A binder for this site on the ACB domain-containing protein had to solve a mixed chemical problem: covering hydrophobic side chains on helices and loops while accommodating the acidic and basic groups between them.

Target sequence: MVSQTEFEQAAATIKTITSGPTNEELLLLYSLYKQATVGDVNTDQPSIFNMKERAKWDAWKEKEGMSKEDAMEQYVALVNELVQKYKK

Starting nanobody (VHH): EVQLVESGGGLVQPGGSLTLSCAASGFTVSTNYMAWYRQAPGKKRELVAGITIRGRTDYMDSVKGRFTISRDNAKNSVYLQMNSLRAEDTAVYYCATVILRLEGGEIIDFLLWGQGTLVTVSS

The two are predicted to dock like this:
């Protein structure tokens, strides 16, 4: 299990990536962060007319049911993977 | 680089049909929200139809039942089937997607558009 400190450090470490990650990778990163910090979606699904917010909400909705602890663990793993993939 | 290229526009009589195509490069349509927008002269660009990553579709009210958005993941393309066309459907049609980038540790987003394809519905 990852600690709250490890999770917070991963969130800070993501700032070292300046370019590279794909839409899919960034949506996954966003979804795990929201699931870890908030839990299951707690807002209404945005209209497709608000396409930017709908994309993020739908990604978060896909993590519904995942525990905050599991989401933290997967978030830290993903950040480590992205840092290695896109370093420099 | 990411790019969207629309095609299939033209002149059609009222009640006719057209199929618009949008070829995507630099990203995968199946992992991105895709939409068609249109802009008539002197009007704001408006969303016509959208398709989510999971394939759910939605439409503006005036085109429901007449237009169908679809995608072909193998061809990395999105389509708009337009039936029962009316004069008010005359517009430049744009394919669009949401692009995400990471800047300063924050995820920012913007819409990417193609150059558009003109549809004229006239007798």
């Amino acid at each position: 299990m990852v600690s709250q400190t490890e999770f917070e450090q991963a969130a800070a470490t993501i700032k070292t990536i300046t370019s590279g990650p794909t839409n899919e990778e960034l949506l996954l990163l966003y979804s795990l962060y929201k699931q870890a910090t908030v839990g299951d979606v707690n807002t209404d699904q945005p209209s497709i007319f608000n396409m930017k917010e709908r994309a993020k909400w739908d990604a978060w909705k896909e993590k519904e049911g995942m525990s905050k602890e599991d989401a933290m663990e997967q978030y830290v793993a993903l950040v480590n993977e992205l840092v290695q993939k896109y370093k420099k | 680089e990411v790019q969207l290229v629309e095609s299939g526009g033209g002149l059609v009589q009222p009640g006719g049909s057209l199929t618009l195509s949008c070829a995507a490069s630099g990203f995968t349509v199946s992992t991105n929200y895709m939409a068609w927008y249109r802009q008539a002269p002197g009007k704001k660009r408006e969303l016509v139809a959208g398709i989510t990553i999971r394939g759910r579709t939605d439409y503006m009210d005036s085109v429901k039942g007449r237009f169908t958005i679809s995608r072909d993941n193998a061809k990395n393309s999105v389509y708009l089937q337009m039936n029962s066309l009316r004069a008010e459907d005359t517009a430049v049609y744009y394919c669009a997607t949401v692009i995400l980038r990471l800047e300063g540790g924050e995820i920012i987003d913007f819409l990417l558009w193609g150059q558009g394809t003109l549809v004229t519905v006239s007798s």

All structures and binding effects here, however plausible, were computed rather than measured. Numbering runs sequentially along each chain, without an antibody scheme.

Trial 1 made D58G in the binder's CDR2, removing an aspartate that lay against target I48. The predicted effect was positive, and this became the current lead. Glycine only grazed I48, but binder Y33 and T52 settled against it in place of L47, with Y33 hydrogen-bonding to its backbone. Removing a charge beside this hydrophobic loop probably allowed a better fit.

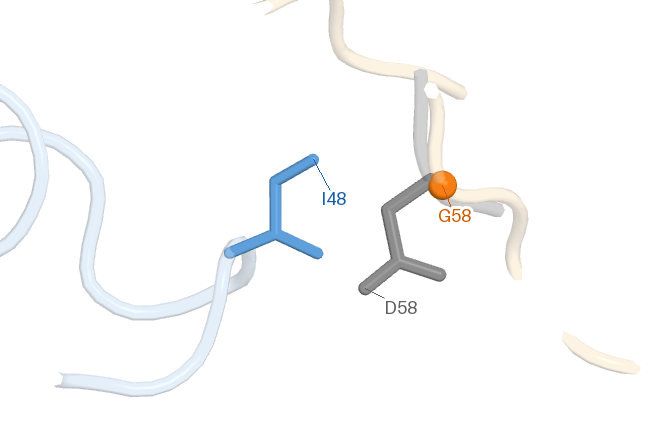
D58G beside target I48, with old side chains in gray, new ones in orange and target residues in blue. Here and below, any dashes link polar atoms that lie close in one sampled model; the discussion ignores those that don't recur across predictions.

Trial 2 combined T52Q in CDR2 with T97F in CDR3. T52 had rested on target I48, while T97 skimmed target M51. Predicted binding was weaker. Glutamine met target R54 instead, and phenylalanine hardly reached target N23, so the lost hydrophobic contact may have been the cost.

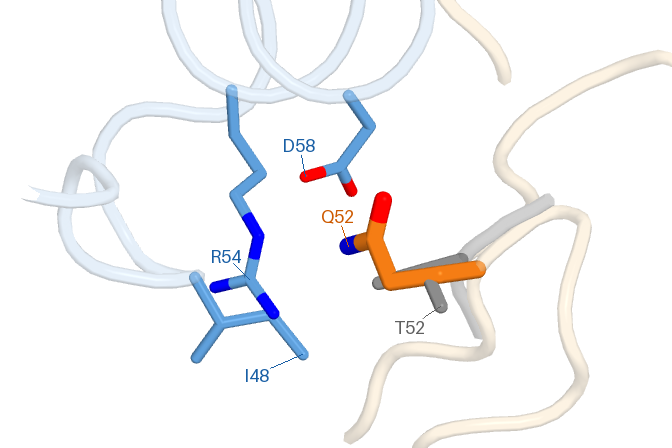
T52Q with target I48, R54 and D58.

In trial 3, N32M replaced a CDR1 asparagine hydrogen-bonded to target N23, and G50A enlarged a CDR2 glycine at the edge of target I48. Predicted binding was essentially unchanged, and neither was kept. Methionine leaned on N23 and alanine on I48, perhaps offsetting the lost hydrogen bond.

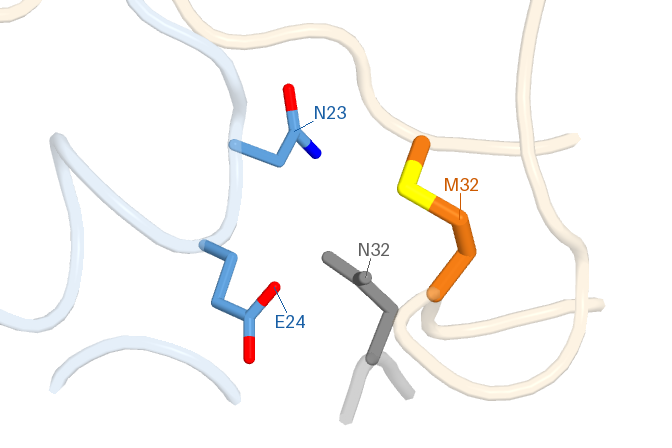
N32M with target N23 and E24.

Trial 4 paired Y33R in CDR1 with F110Y in CDR3. Y33 had contacted target I48, M51 and R54, while F110 brushed target K52. The predicted effect was neutral, leaving the current lead in place. Arginine lost R54 but kept the hydrogen bond to the I48 backbone, and Y110 stayed peripheral. A new backbone hydrogen bond between binder D109 and target K52 may have compensated.

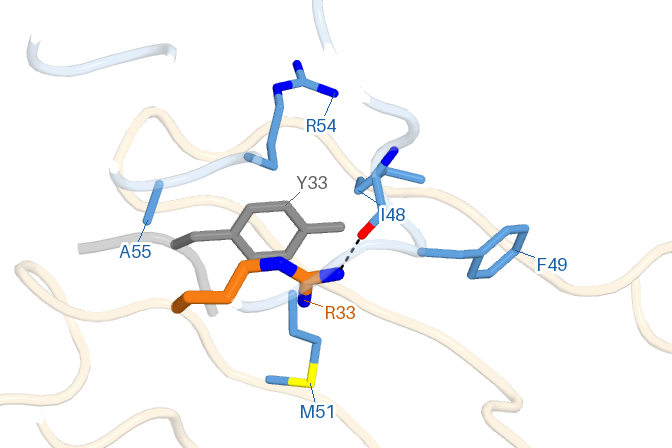
Y33R among target I48, F49, M51, R54 and A55.

Trial 5 introduced R56Y in CDR2 and G105S in CDR3, where contacts had been faint: R56 with target I48, and G105 with target I14 and K15. By the model, binding was about as likely as before, and both were dropped. Serine rested against K15, while tyrosine remained marginal, apparently adding little.

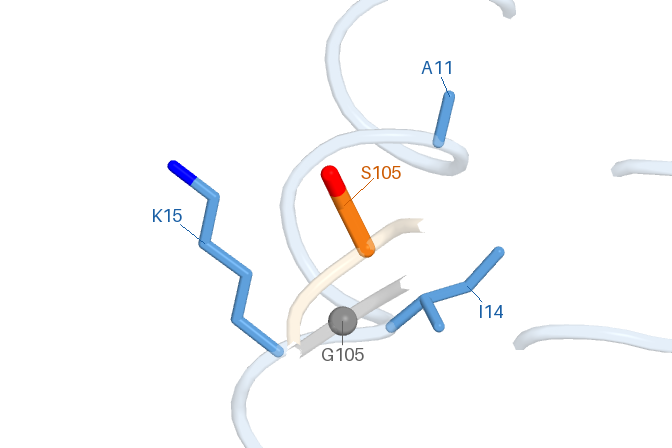
G105S near target A11, I14 and K15.

Trial 6 made G104D and E106K at CDR3 positions with no lasting target contact. The pair was expected to help and joined the current lead. D104 just reached target K15, and K106 still had no partner. Attraction to K15 or a change in loop shape could have contributed, but the contacts did not establish a cause.

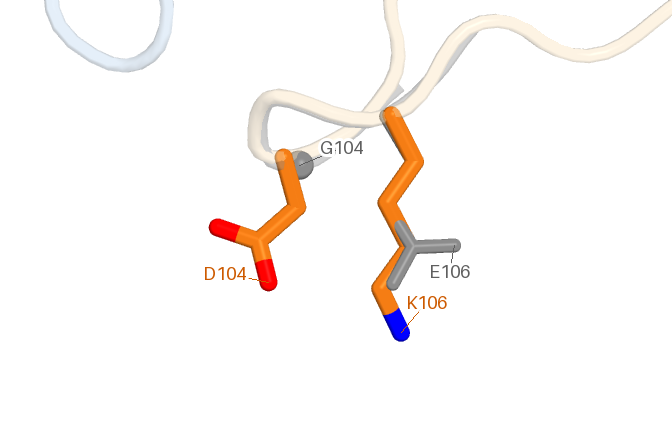
G104D and E106K, with no target residue near enough to draw.

Trial 7 brought together R56T and L102T. Binder R56 had skimmed target I48 and R54, whereas L102 in CDR3 nestled among target I14, I17 and L26. The predicted effect was negative. T56 stayed marginal, T102 hydrogen-bonded to the backbone of target T18, and binder I107 lost target Y30. That bond and gains elsewhere probably could not replace the leucine's hydrophobic burial.

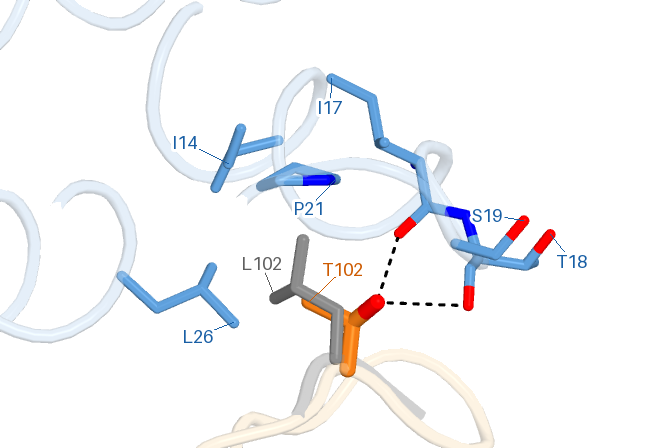
L102T with target I14, I17, T18, S19, P21 and L26.

Trial 8 placed L100D and D109K in CDR3. L100 had covered target L26 and L27 and made a backbone hydrogen bond with target N23, while D109 formed salt bridges with target K52 and K56. Predicted binding was far weaker. No reliable bound arrangement emerged. Either a charge among leucines or a lysine facing lysines could have been responsible.

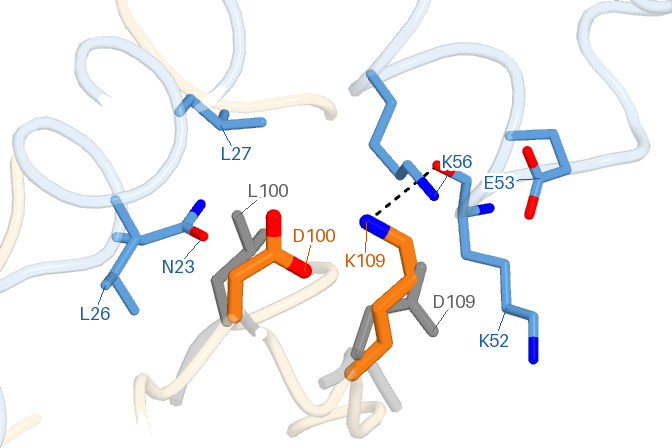
L100D and D109K with target N23, L26, L27, K52, E53 and K56.

In trial 9, A96F and L102W enlarged two CDR3 residues, one grazing target M51 and the other seated against target I14, I17 and L26. The variant was much less likely to bind, by the model. It could not be placed with confidence, possibly because one or both rings were too bulky.

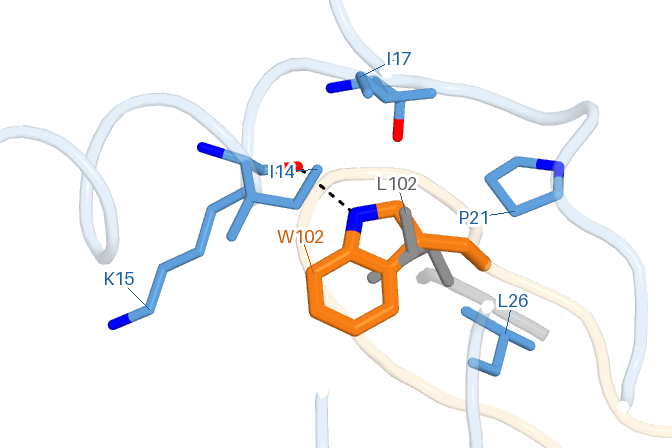
L102W with target I14, K15, I17, P21 and L26.

Trial 10 tested Y33K and G58A. The tyrosine had lain across target I48, M51 and R54, and the glycine had scarcely met I48. Together they were expected to hurt. Lysine preserved the tyrosine's contacts, and alanine engaged target I48 and F49. Despite other gains, binder Y37, V98 and L111 lost target M51, A55 and K52, respectively, suggesting an unfavorable shift in seating.

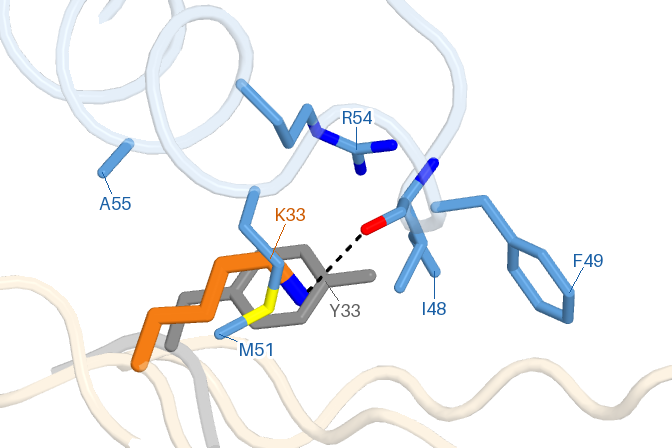
Y33K among target I48, F49, M51, R54 and A55.

Trial 11 changed the same tyrosine with Y33D and added R101E at a CDR3 position in light contact with target L26. Predicted binding was stronger, and both entered the current lead. E101 remained marginal. D33 exchanged the tyrosine's contacts for target A55, while binder L47 gained target M51. Binder T31 and N32 lost hydrogen bonds to target E24 and N23 but stayed against them. The contacts did not readily explain the gain, especially as D33 sat near the like charge of target D58.

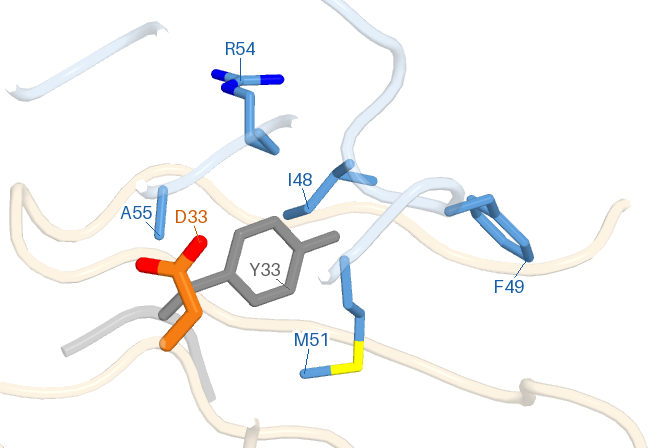
Y33D among target I48, F49, M51, R54 and A55.

Trial 12 restored two starting residues through D33Y and G58D. D33 had touched target A55, and G58 had brushed target I48 and F49. The predicted effect was strongly negative. Tyrosine covered target M51, R54 and A55, and aspartate returned to I48, but binder L47, T52 and M60 lost M51, I48 and F49, respectively. The larger side chains may have kept their neighbors from settling there.

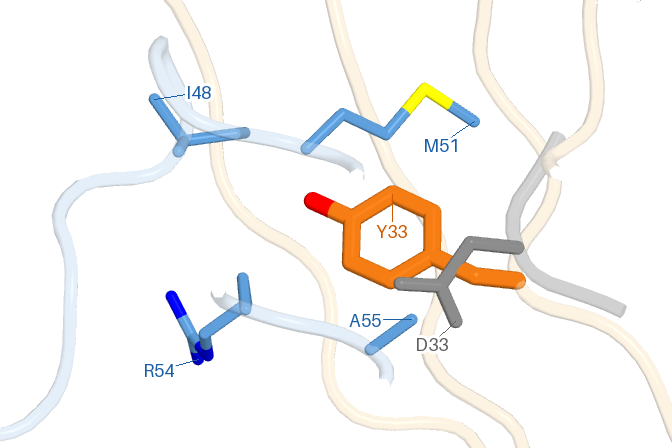
D33Y with target I48, M51, R54 and A55.

Trial 13 combined L100V with D104I. The leucine had fitted against target N23, L26 and L27, and the aspartate had just reached target K15. The mutations were expected to hurt badly. No dependable complex was obtained. Valine may have been too short, although the lost aspartate could also have mattered.

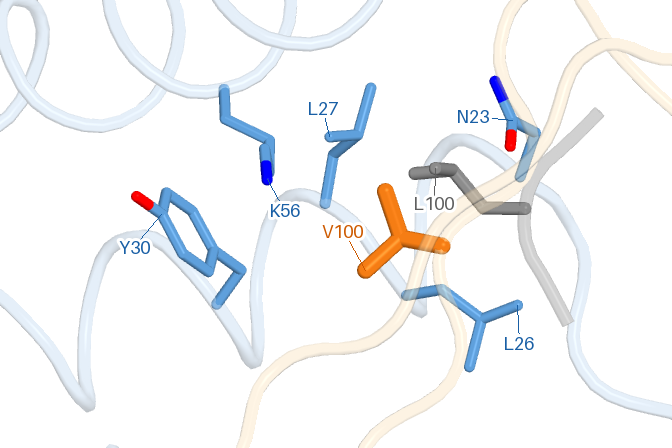
L100V with target N23, L26, L27, Y30 and K56.

Trial 14 made D33H alone, replacing the aspartate beside target A55 and D58. By the model, binding became less likely. Histidine contacted target R54, A55 and D58 and hydrogen-bonded to the last, yet binder N32 and L100 both lost packing against target N23. The local gains seemingly came at the expense of fit elsewhere.

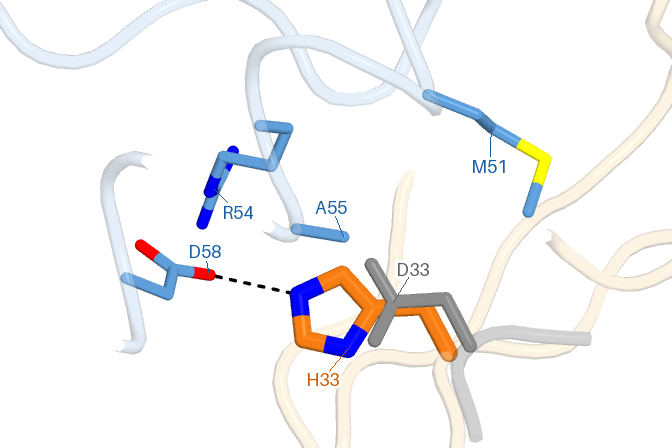
D33H with target M51, R54, A55 and D58.

In trial 15, N32L altered a residue resting on target N23, and R54N removed a CDR2 arginine salt-bridged to target E62. Predicted binding was much weaker. Leucine kept the N23 contact, but asparagine found no stable partner. The lost bridge was the likelier cause, even though binder D109 gained one with target K52, since methionine had appeared tolerable at position 32.

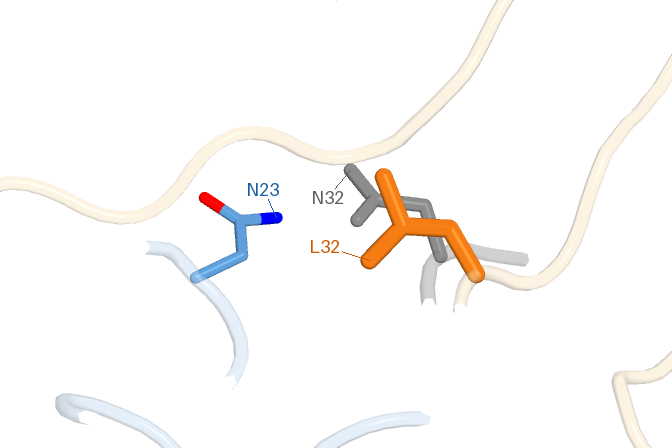
N32L beside target N23.

Trial 16 paired I53A in CDR2 with K106I in CDR3. I53 had grazed target L27, and K106 had no regular partner. The predicted effect was negative. Neither new residue held a target contact, and binder N32 traded packing for a hydrogen bond with target N23. These small changes left the result unexplained.

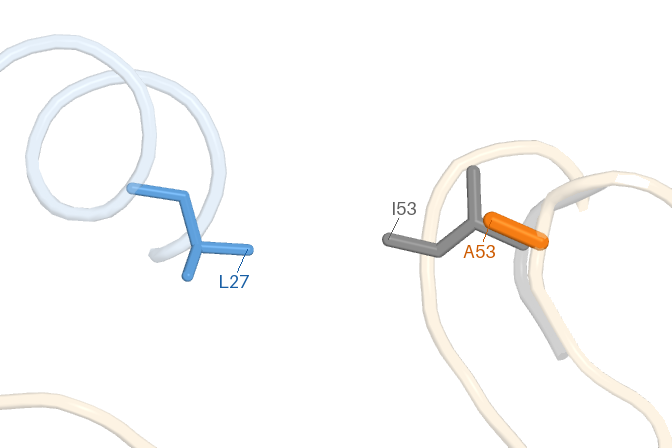
I53A near target L27.

Trial 17 coupled L100V, at the leucine against target N23, L26 and L27, with G105R, at a glycine skimming target I14 and K15. The model made binding far less likely. The binder's placement was uncertain. Two large setbacks sharing L100V suggested that the leucine's reach mattered, although neither isolated it.

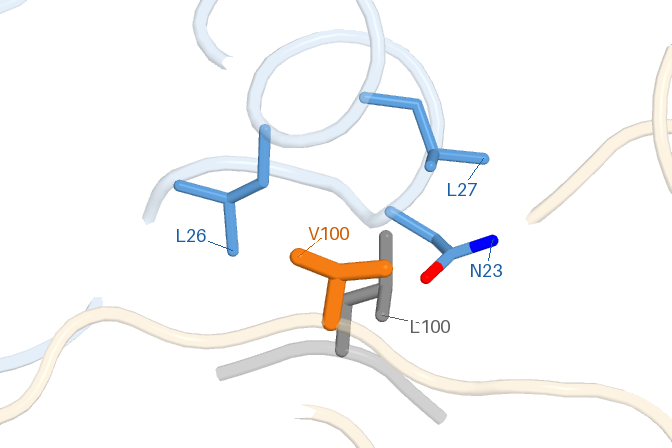
L100V with target N23, L26 and L27.

The best design came from trial 11 and carried Y33D, D58G, R101E, G104D and E106K. Its predicted binding was far stronger than that of the starting nanobody, and its interface was modelled with confidence.

Final sequence: EVQLVESGGGLVQPGGSLTLSCAASGFTVSTNDMAWYRQAPGKKRELVAGITIRGRTGYMDSVKGRFTISRDNAKNSVYLQMNSLRAEDTAVYYCATVILELEDGKIIDFLLWGQGTLVTVSS

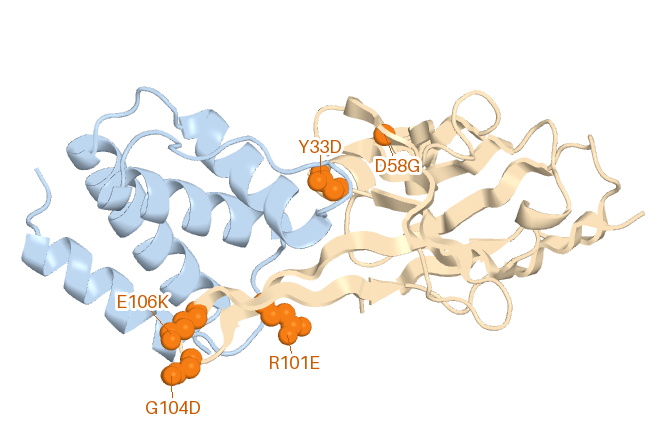
The final complex, with the target in pale blue, the binder in pale orange and side chains that differ from the start as orange spheres.

Overall, the predictions favored medium-sized hydrophobic side chains in CDR3: L100 against target L26 and L27, L102 against target I14, I17 and L26, and I107 against target L26 and Y30. Binder V98 and L100 added backbone hydrogen bonds with target N23. Complementary charges accompanied these contacts, with binder R54 facing target E62 and binder D109 facing target K56.

Around target I48, F49 and M51, the predictions favored leaving room for binder L47, T52 and M60. Single mutations supported glycine over aspartate at binder position 58 and aspartate over histidine at 33, whereas R101E, G104D and E106K were supported only in pairs. The changes to avoid, also judged from paired mutations, were shortening or charging binder L100, making L102 polar or bulky, removing the binder's positive charge at 54, and reversing its negative charge at 109.